# Side-chain replacements in a minibinder against an ASCH domain-containing protein

The target is an ASCH domain-containing protein.

Target sequence: MTDHRDSPERNAMTDDTEDLQDTYPGAGTFRFGDTPELCQYLIGLVRQRKKTATCGAAADFADDPDSMPVVGRCDIAANWDGTPALVIRTTKVQQIRFCDVTEEMALAEGANDSLLGWRKDHKAYFKRNGGFDPEMMLVFEHFTLVEDLAGREL

Starting binder sequence: SIEEFVERYREELNELGIEDLDELLEQAKDQREVSGIPDGHFSFEFEYNGKRYRLYKMPGEPLELDLLEEEEEQ

Modelled complex:
Amino acid sequence: MTDHRDSPERNAMTDDTEDLQDTYPGAGTFRFGDTPELCQYLIGLVRQRKKTATCGAAADFADDPDSMPVVGRCDIAANWDGTPALVIRTTKVQQIRFCDVTEEMALAEGANDSLLGWRKDHKAYFKRNGGFDPEMMLVFEHFTLVEDLAGREL
Amino acid sequence: SIEEFVERYREELNELGIEDLDELLEQAKDQREVSGIPDGHFSFEFEYNGKRYRLYKMPGEPLELDLLEEEEEQ
């Protein structure tokens, strides 16, 4: 799982980011995925409205509680280069063991056609990012796409 | 119990290279539980030939064995 809840400080923002903080006060910034290719692929799935959920290891949020998703809050998904790509709004958050993720949840993440495919990809992801245990706790969130920032004037 | 899972999956364990099942069962005596829900999930961490492993099964998937890290001889 990626650390999708990294948030830059406000005073490091560009002019476009300042407008975003006016429109979406309190929004954090995060990335999907752990490589440039995966990041941009997952952003694309959100743009297509195929991806409406994401998850991370609960241990990753224990040391950074501000990164925990909050129902109703908008957050900014960044391109791999750090520029803002999307605004999402969190609609549901749950903590759940990896082994208890349902096929409906797995399909909502948008990148897999089955629970088994989701498990395969996420086992591989967690093995390269801190270790995998089928009983590990996840923070699993659902969200809607609020704005595709590719349409904004830069 | 771990004994029930080892018996059920004996051939799969042998195919994964774990043939000394008595050693596996001996370590199971030292663990309080095999994690599981009613549909046959489990996860079990053990040592074999100086290495640490996790043996686990999720519904609809084969038995899996992960190497956690190599241990120095004790």

Every structure and binding effect described here is a computational prediction, not a measurement.

## The second strand and its neighbours

Compared with the starting binder, which is the first template, Met58→Lys/Glu61→Met/Glu64→Lys is predicted to reduce affinity sharply. No reliable bound structure emerges. In the template, Met58 on the second strand lies against the target's Phe98, Cys99, Arg119, Lys123 and Pro134. Glu61, in the next loop, forms salt bridges with the target's Arg119 and Lys123, and Glu64, on the third strand, also pairs with Lys123. Removing both acids and adding two lysines probably sets positive charge against a positive surface.

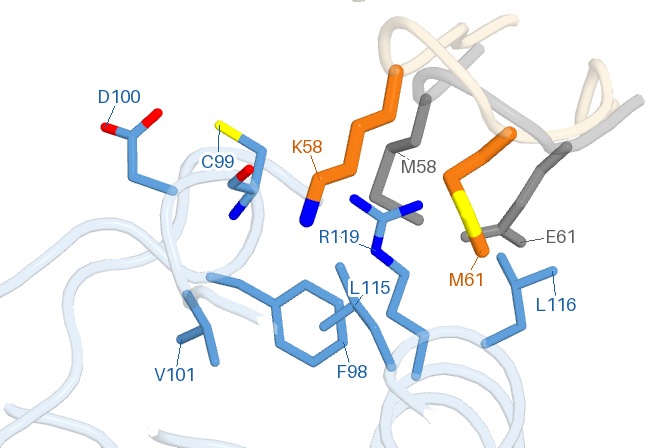
Met58→Lys and Glu61→Met, overlaid on the template's pose near the target's Phe98, Cys99, Leu116 and Arg119, with old side chains gray, new ones orange and target residues blue. Throughout, dashed lines are the polar contacts of just the one model drawn; the text follows the consensus of the predictions, so the two can differ.

The Met58→Tyr/Glu61→Arg variant is expected to bind far more weakly than the template. Its placement is uncertain, but the charge reversal at binder position 61 would plausibly turn attraction to the target's Arg119 and Lys123 into repulsion. The tyrosine's share cannot be separated.

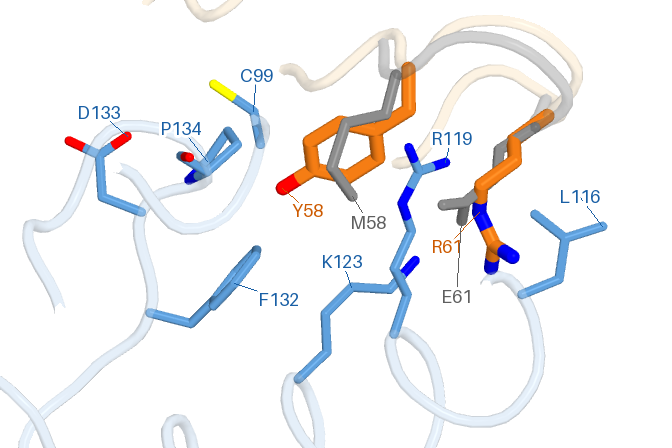
Met58→Tyr and Glu61→Arg on the template's pose, with the target's Cys99, Leu116, Arg119 and Lys123.

With His41→Tyr/Met58→Phe/Pro59→Glu applied, predicted binding is enhanced, and this variant becomes the template. On the binder's first strand, His41 touches only the target's Cys99, whereas Tyr41 also reaches Pro134 and Glu135 and hydrogen-bonds to the latter. Phe58 keeps the methionine's partners, and its rigid ring may fit them more closely. Glu59 retains the backbone hydrogen bond to the target's Arg119. The binder also shifts, bringing its Ser43, Arg54 and, less favorably, Glu45 toward the target's Glu135, while giving up contacts with Phe132. No single replacement can be credited.

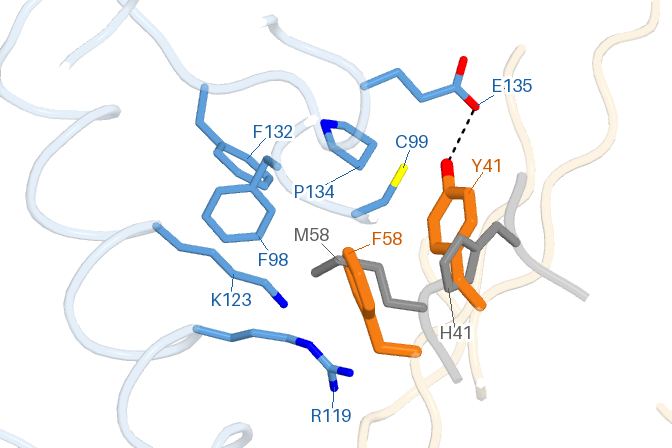
Met58→Phe and His41→Tyr with the target's Phe98, Cys99, Arg119, Lys123, Pro134 and Glu135.

Carrying Tyr56→Val/Phe58→Ser/Glu61→Lys, the binder is expected to interact much more weakly than the template. The complex cannot be modelled with confidence. Two second-strand rings disappear, including Tyr56, which rests on the target's Pro134. Lost packing and a lysine facing the target's basic residues may both contribute.

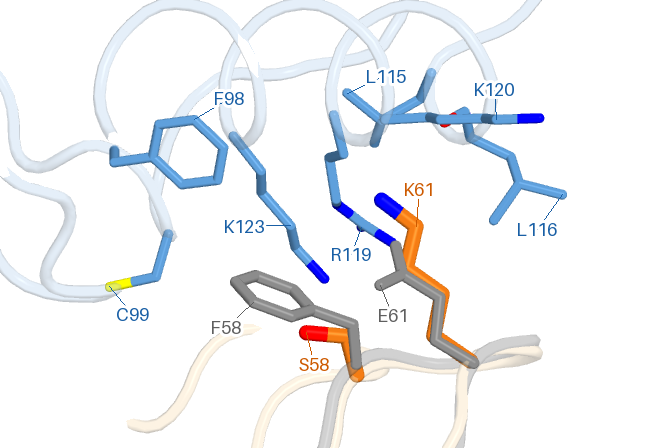
Phe58→Ser and Glu61→Lys on the template's pose, with the target's Phe98, Cys99, Arg119 and Lys123.

For Phe58→Tyr/Glu61→Tyr, the prediction is that binding deteriorates greatly. Again no dependable pose results, although no positive charge is added. Losing the salt bridges of the binder's Glu61 may be enough, or the added hydroxyl at position 58 may be poorly accommodated.

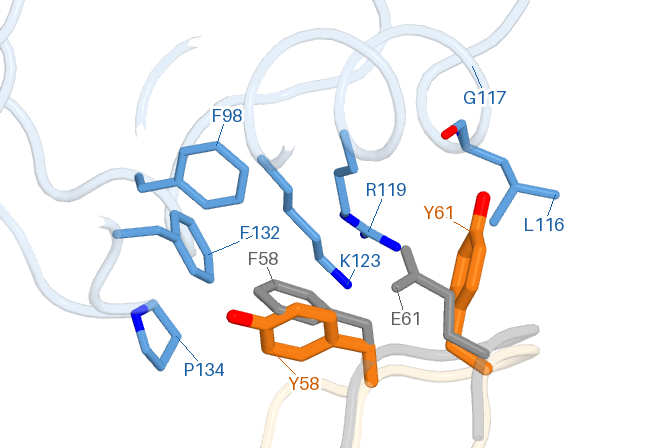
Phe58→Tyr and Glu61→Tyr on the template's pose, with the target's Phe98, Leu116, Arg119 and Lys123.

## The helices and the loop before the first strand

The Leu13→Ile/Ser35→Arg variant's computed affinity is higher than the template's, and both replacements are carried forward. Binder position 13, in the first helix, makes no lasting target contact with either side chain. In the loop, Arg35 gains a backbone hydrogen bond to the target's Arg97, which Ser35 lacks. Nearby, the binder's Val34 now meets the target's Glu135, and its Ile37 forms a backbone hydrogen bond with Asp100. A better-seated loop, more than the arginine's charge, may explain the gain.

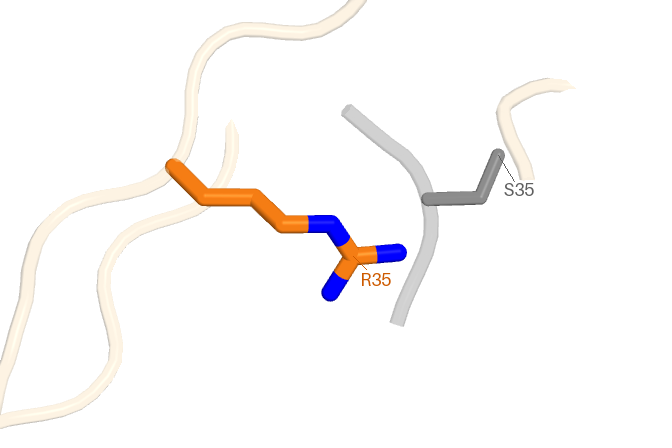
Ser35→Arg, with the earlier binder overlaid on the new pose and no target residue near enough to draw.

Glu11→Asp/Glu23→Leu/Glu71→Val is predicted to lower affinity relative to the template. These positions, in the binder's two helices and its tail, have no persistent target contact before or after. Nevertheless, the new contacts of binder residues 34, 35 and 37 vanish. The effect appears indirect, and the contacts do not reveal its cause.

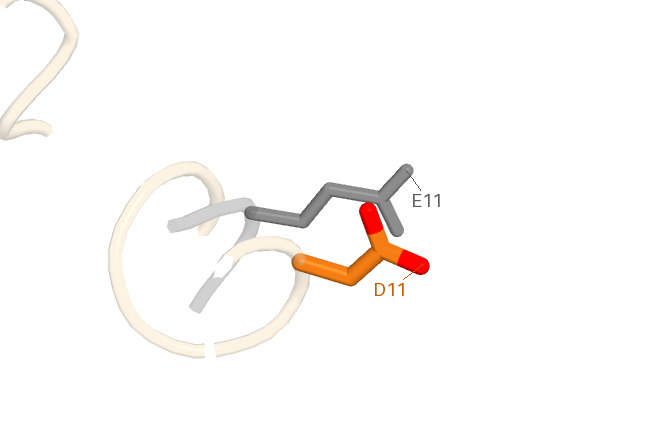
Glu11→Asp, with no target residue close enough to be shown.

The Val34→Arg/Asp66→Ser variant is predicted to bind more strongly than the template, which it succeeds. Where the binder's Val34 merely rests against the target's Glu135, Arg34 forms a salt bridge, despite approaching the like-charged Arg97. On the third strand, Asp66 by now only grazes the target's Pro134, whereas Ser66 hydrogen-bonds to Asp133. Both changes suit this acidic target loop, one adding a positive charge and the other trading a negative charge for a hydroxyl. In the binder's loop, Gly36 takes over the backbone bond to the target's Arg97, Pro38 settles against Cys99, and the bond to Asp100 is lost.

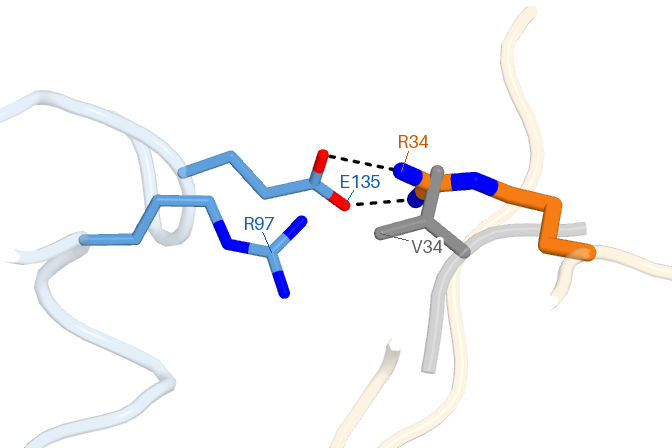
Val34→Arg with the target's Arg97 and Glu135.

## Strand and loop positions around the central packing site

With Phe58→Met/Leu68→Val applied, modelled binding is greatly reduced. The binder's Met58 still touches the target's Phe98, Arg119 and Lys123 and picks up Phe132, but loses Cys99 and Pro134. The binder's Tyr41 also parts from the target's Glu135, and its Glu61 from Leu116. Third-strand Leu68 only brushes the target's Asp133, and valine there makes no lasting contact. This suggests that the ring at position 58 helps seat the surrounding interface, although its effect is not isolated.

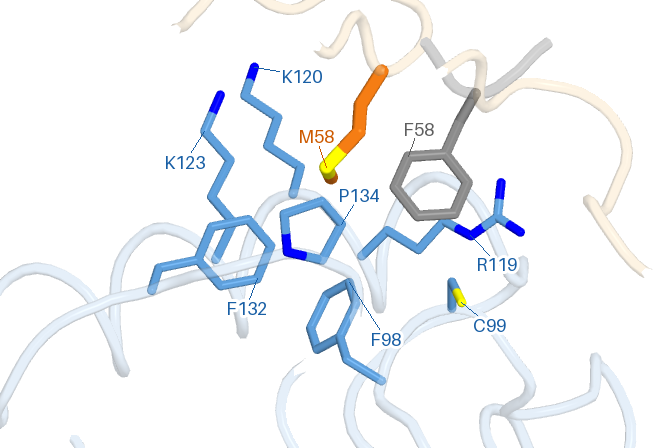
Phe58→Met with the target's Phe98, Cys99, Arg119, Lys123, Phe132 and Pro134.

Carrying Leu25→Ile/Gly36→Glu/Pro62→Glu, the binder is expected to form a weaker interaction than the template. Binder positions 25, in the second helix, and 62, in a loop, stay clear of the target. Glu36 preserves the backbone bond to the target's Arg97 but adds no salt bridge, while the binder's Arg34 moves away from both Arg97 and Glu135. Glycine's conformational freedom may help the loop present that arginine.

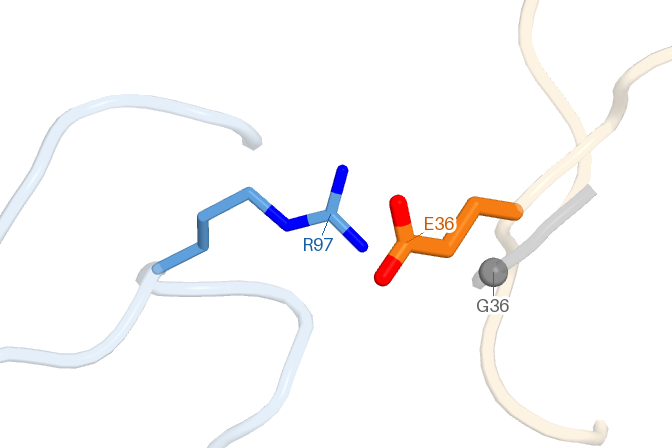
Gly36→Glu with the target's Arg97.

For Gly36→Trp/Glu64→Gln, predicted binding deteriorates substantially. The bulky Trp36 loses the backbone bond to the target's Arg97. In the template, the binder's Glu64 pairs with the target's Lys123 and Lys127, whereas the similarly sized but neutral glutamine scarcely reaches Lys123. Charge therefore seems to matter here, though either replacement could account for the decline.

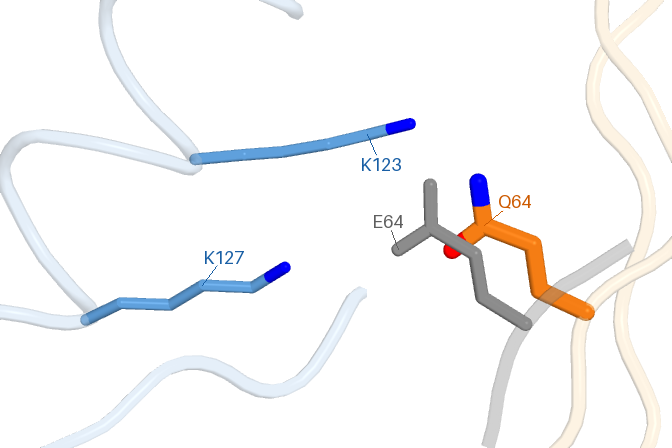
Glu64→Gln with the target's Lys123 and Lys127.

## The sheet and its flanking loops

The Tyr41→Ala/Phe42→Ser/Ser66→Glu variant's computed affinity is far below the template's. No trustworthy pose is obtained. Alanine can supply neither the reach of the binder's Tyr41 nor its hydrogen bond to the target's Glu135, and Glu66 would put an acid beside the target's Asp133. The binder's Phe42 has no regular target contact but may support the fold.

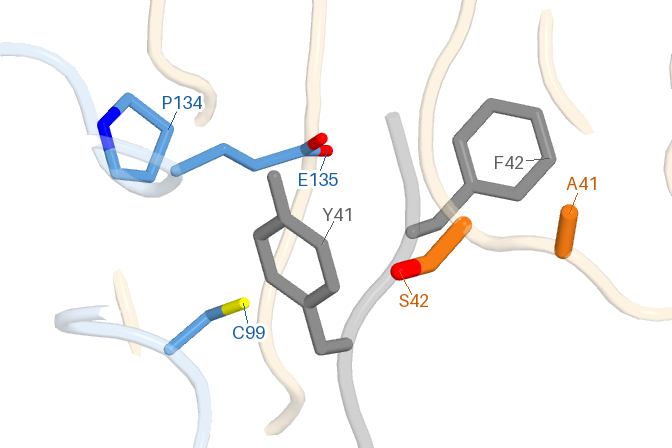
Tyr41→Ala and Phe42→Ser on the template's pose, with the target's Cys99, Pro134 and Glu135.

Arg54→Asn/Phe58→Gln is predicted to reduce affinity severely relative to the template. The binding geometry is unresolved. The template's Arg54, on the second strand, lies along the target's Asp133, Pro134 and Glu135 and pairs with both acids, which a short, neutral asparagine cannot do. Glutamine at position 58 is probably also a poor substitute for a nonpolar ring.

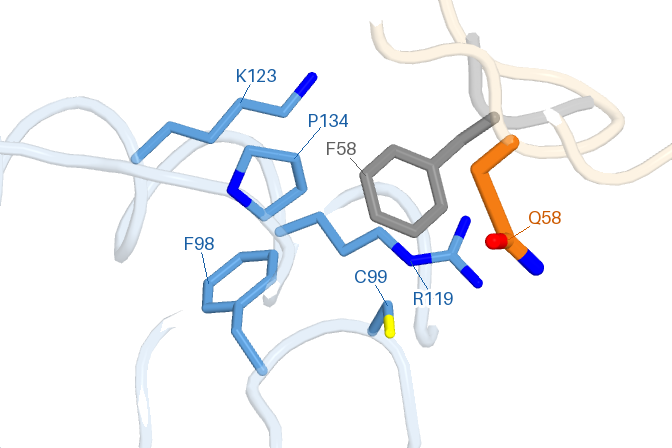
Phe58→Gln on the template's pose, with the target's Phe98, Cys99, Arg119, Lys123 and Pro134.

The Arg34→Lys/Tyr41→Ile/Glu61→Asp variant is expected to show much weaker binding than the template. It has no well-defined pose, even though every charge is conserved. The binder's Ile41 cannot hydrogen-bond to the target's Glu135 through its side chain, and the shorter Lys34 and Asp61 may reach their salt-bridge partners less well.

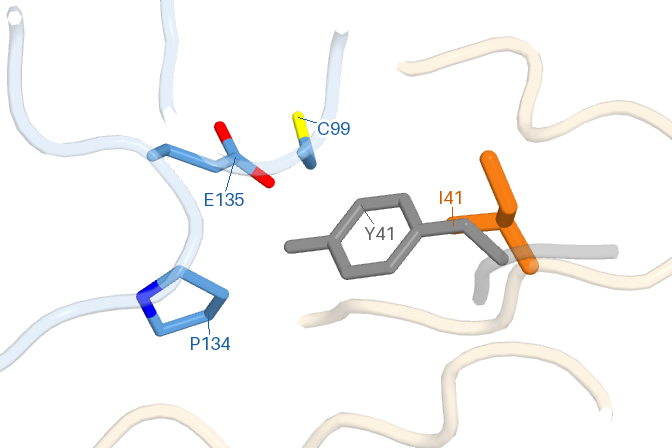
Tyr41→Ile on the template's pose, with the target's Cys99, Pro134 and Glu135.

With Phe58→Tyr/Glu61→Arg applied, predicted binding is much reduced. As on the starting binder, this pair yields no credible complex, so the contacts gained since then apparently cannot compensate. Repulsion from the target's Arg119 and Lys123 remains a likely cause, and Tyr58 is never tested with Glu61 intact.

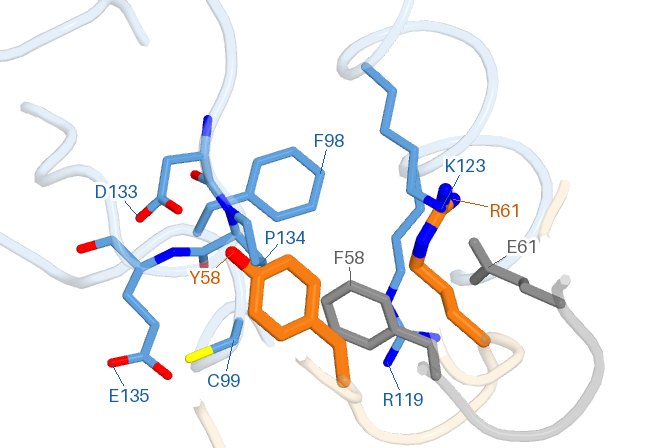
Phe58→Tyr and Glu61→Arg on the template's pose, with the target's Phe98, Cys99, Arg119, Lys123 and Pro134.

Carrying Arg34→Asn/Gly36→Trp/Leu68→Lys, the binder is expected to interact far more weakly than the template. Its Asn34 and Trp36 lose their hold on the target's Glu135 and Arg97, respectively, and its Pro38 leaves Cys99. Lys68, like the leucine, only skims the target's Asp133. Disengagement of the loop is the most plausible explanation.

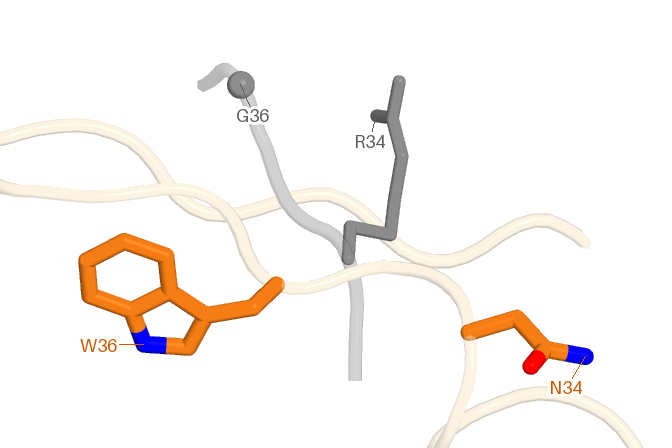
Arg34→Asn and Gly36→Trp, with the earlier binder overlaid on the new pose and no target residue near enough to draw.

## What the target asks of a binder

The best design combines Leu13→Ile/Val34→Arg/Ser35→Arg/His41→Tyr/Met58→Phe/Pro59→Glu/Asp66→Ser. Its interface is modelled with confidence, and its predicted binding is far stronger than the starting binder's.

Final binder sequence: SIEEFVERYREEINELGIEDLDELLEQAKDQRERRGIPDGYFSFEFEYNGKRYRLYKFEGEPLELSLLEEEEEQ

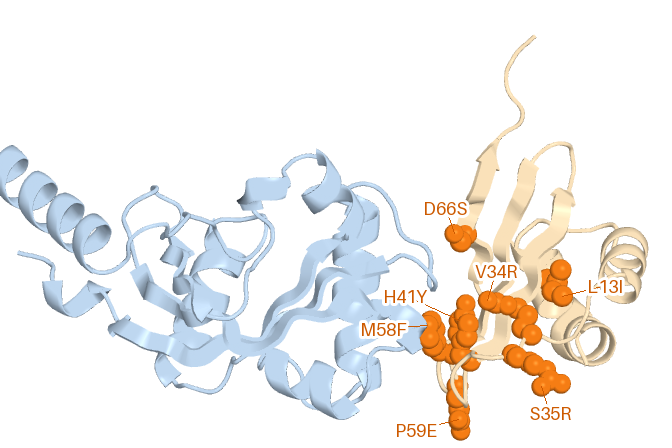
The final complex, with the target pale blue, the binder pale orange and side chains that differ from the start as orange spheres.

The predictions favor central packing flanked by complementary charges, although replacements made in groups leave individual contributions uncertain. The binder's Phe58, supported by Tyr41, Tyr56 and Pro38, covers the target's Phe98, Cys99 and Pro134. The target's basic Arg119, Lys123 and Lys127 call for glutamates at binder positions 61 and 64. Its acidic Asp133 and Glu135 call for arginines at binder positions 34 and 54 and hydroxyl groups at 41, 43 and 66. Glycine at binder position 36 suits the loop's backbone approach to the target's Arg97.

The same predictions argue against removing or reversing the binder's charges at 34, 54, 61 and 64, shortening Glu61, or placing an acid at 66. They also disfavor giving up the ring at 41, putting small, polar or charged side chains at 58, and adding bulk at 36.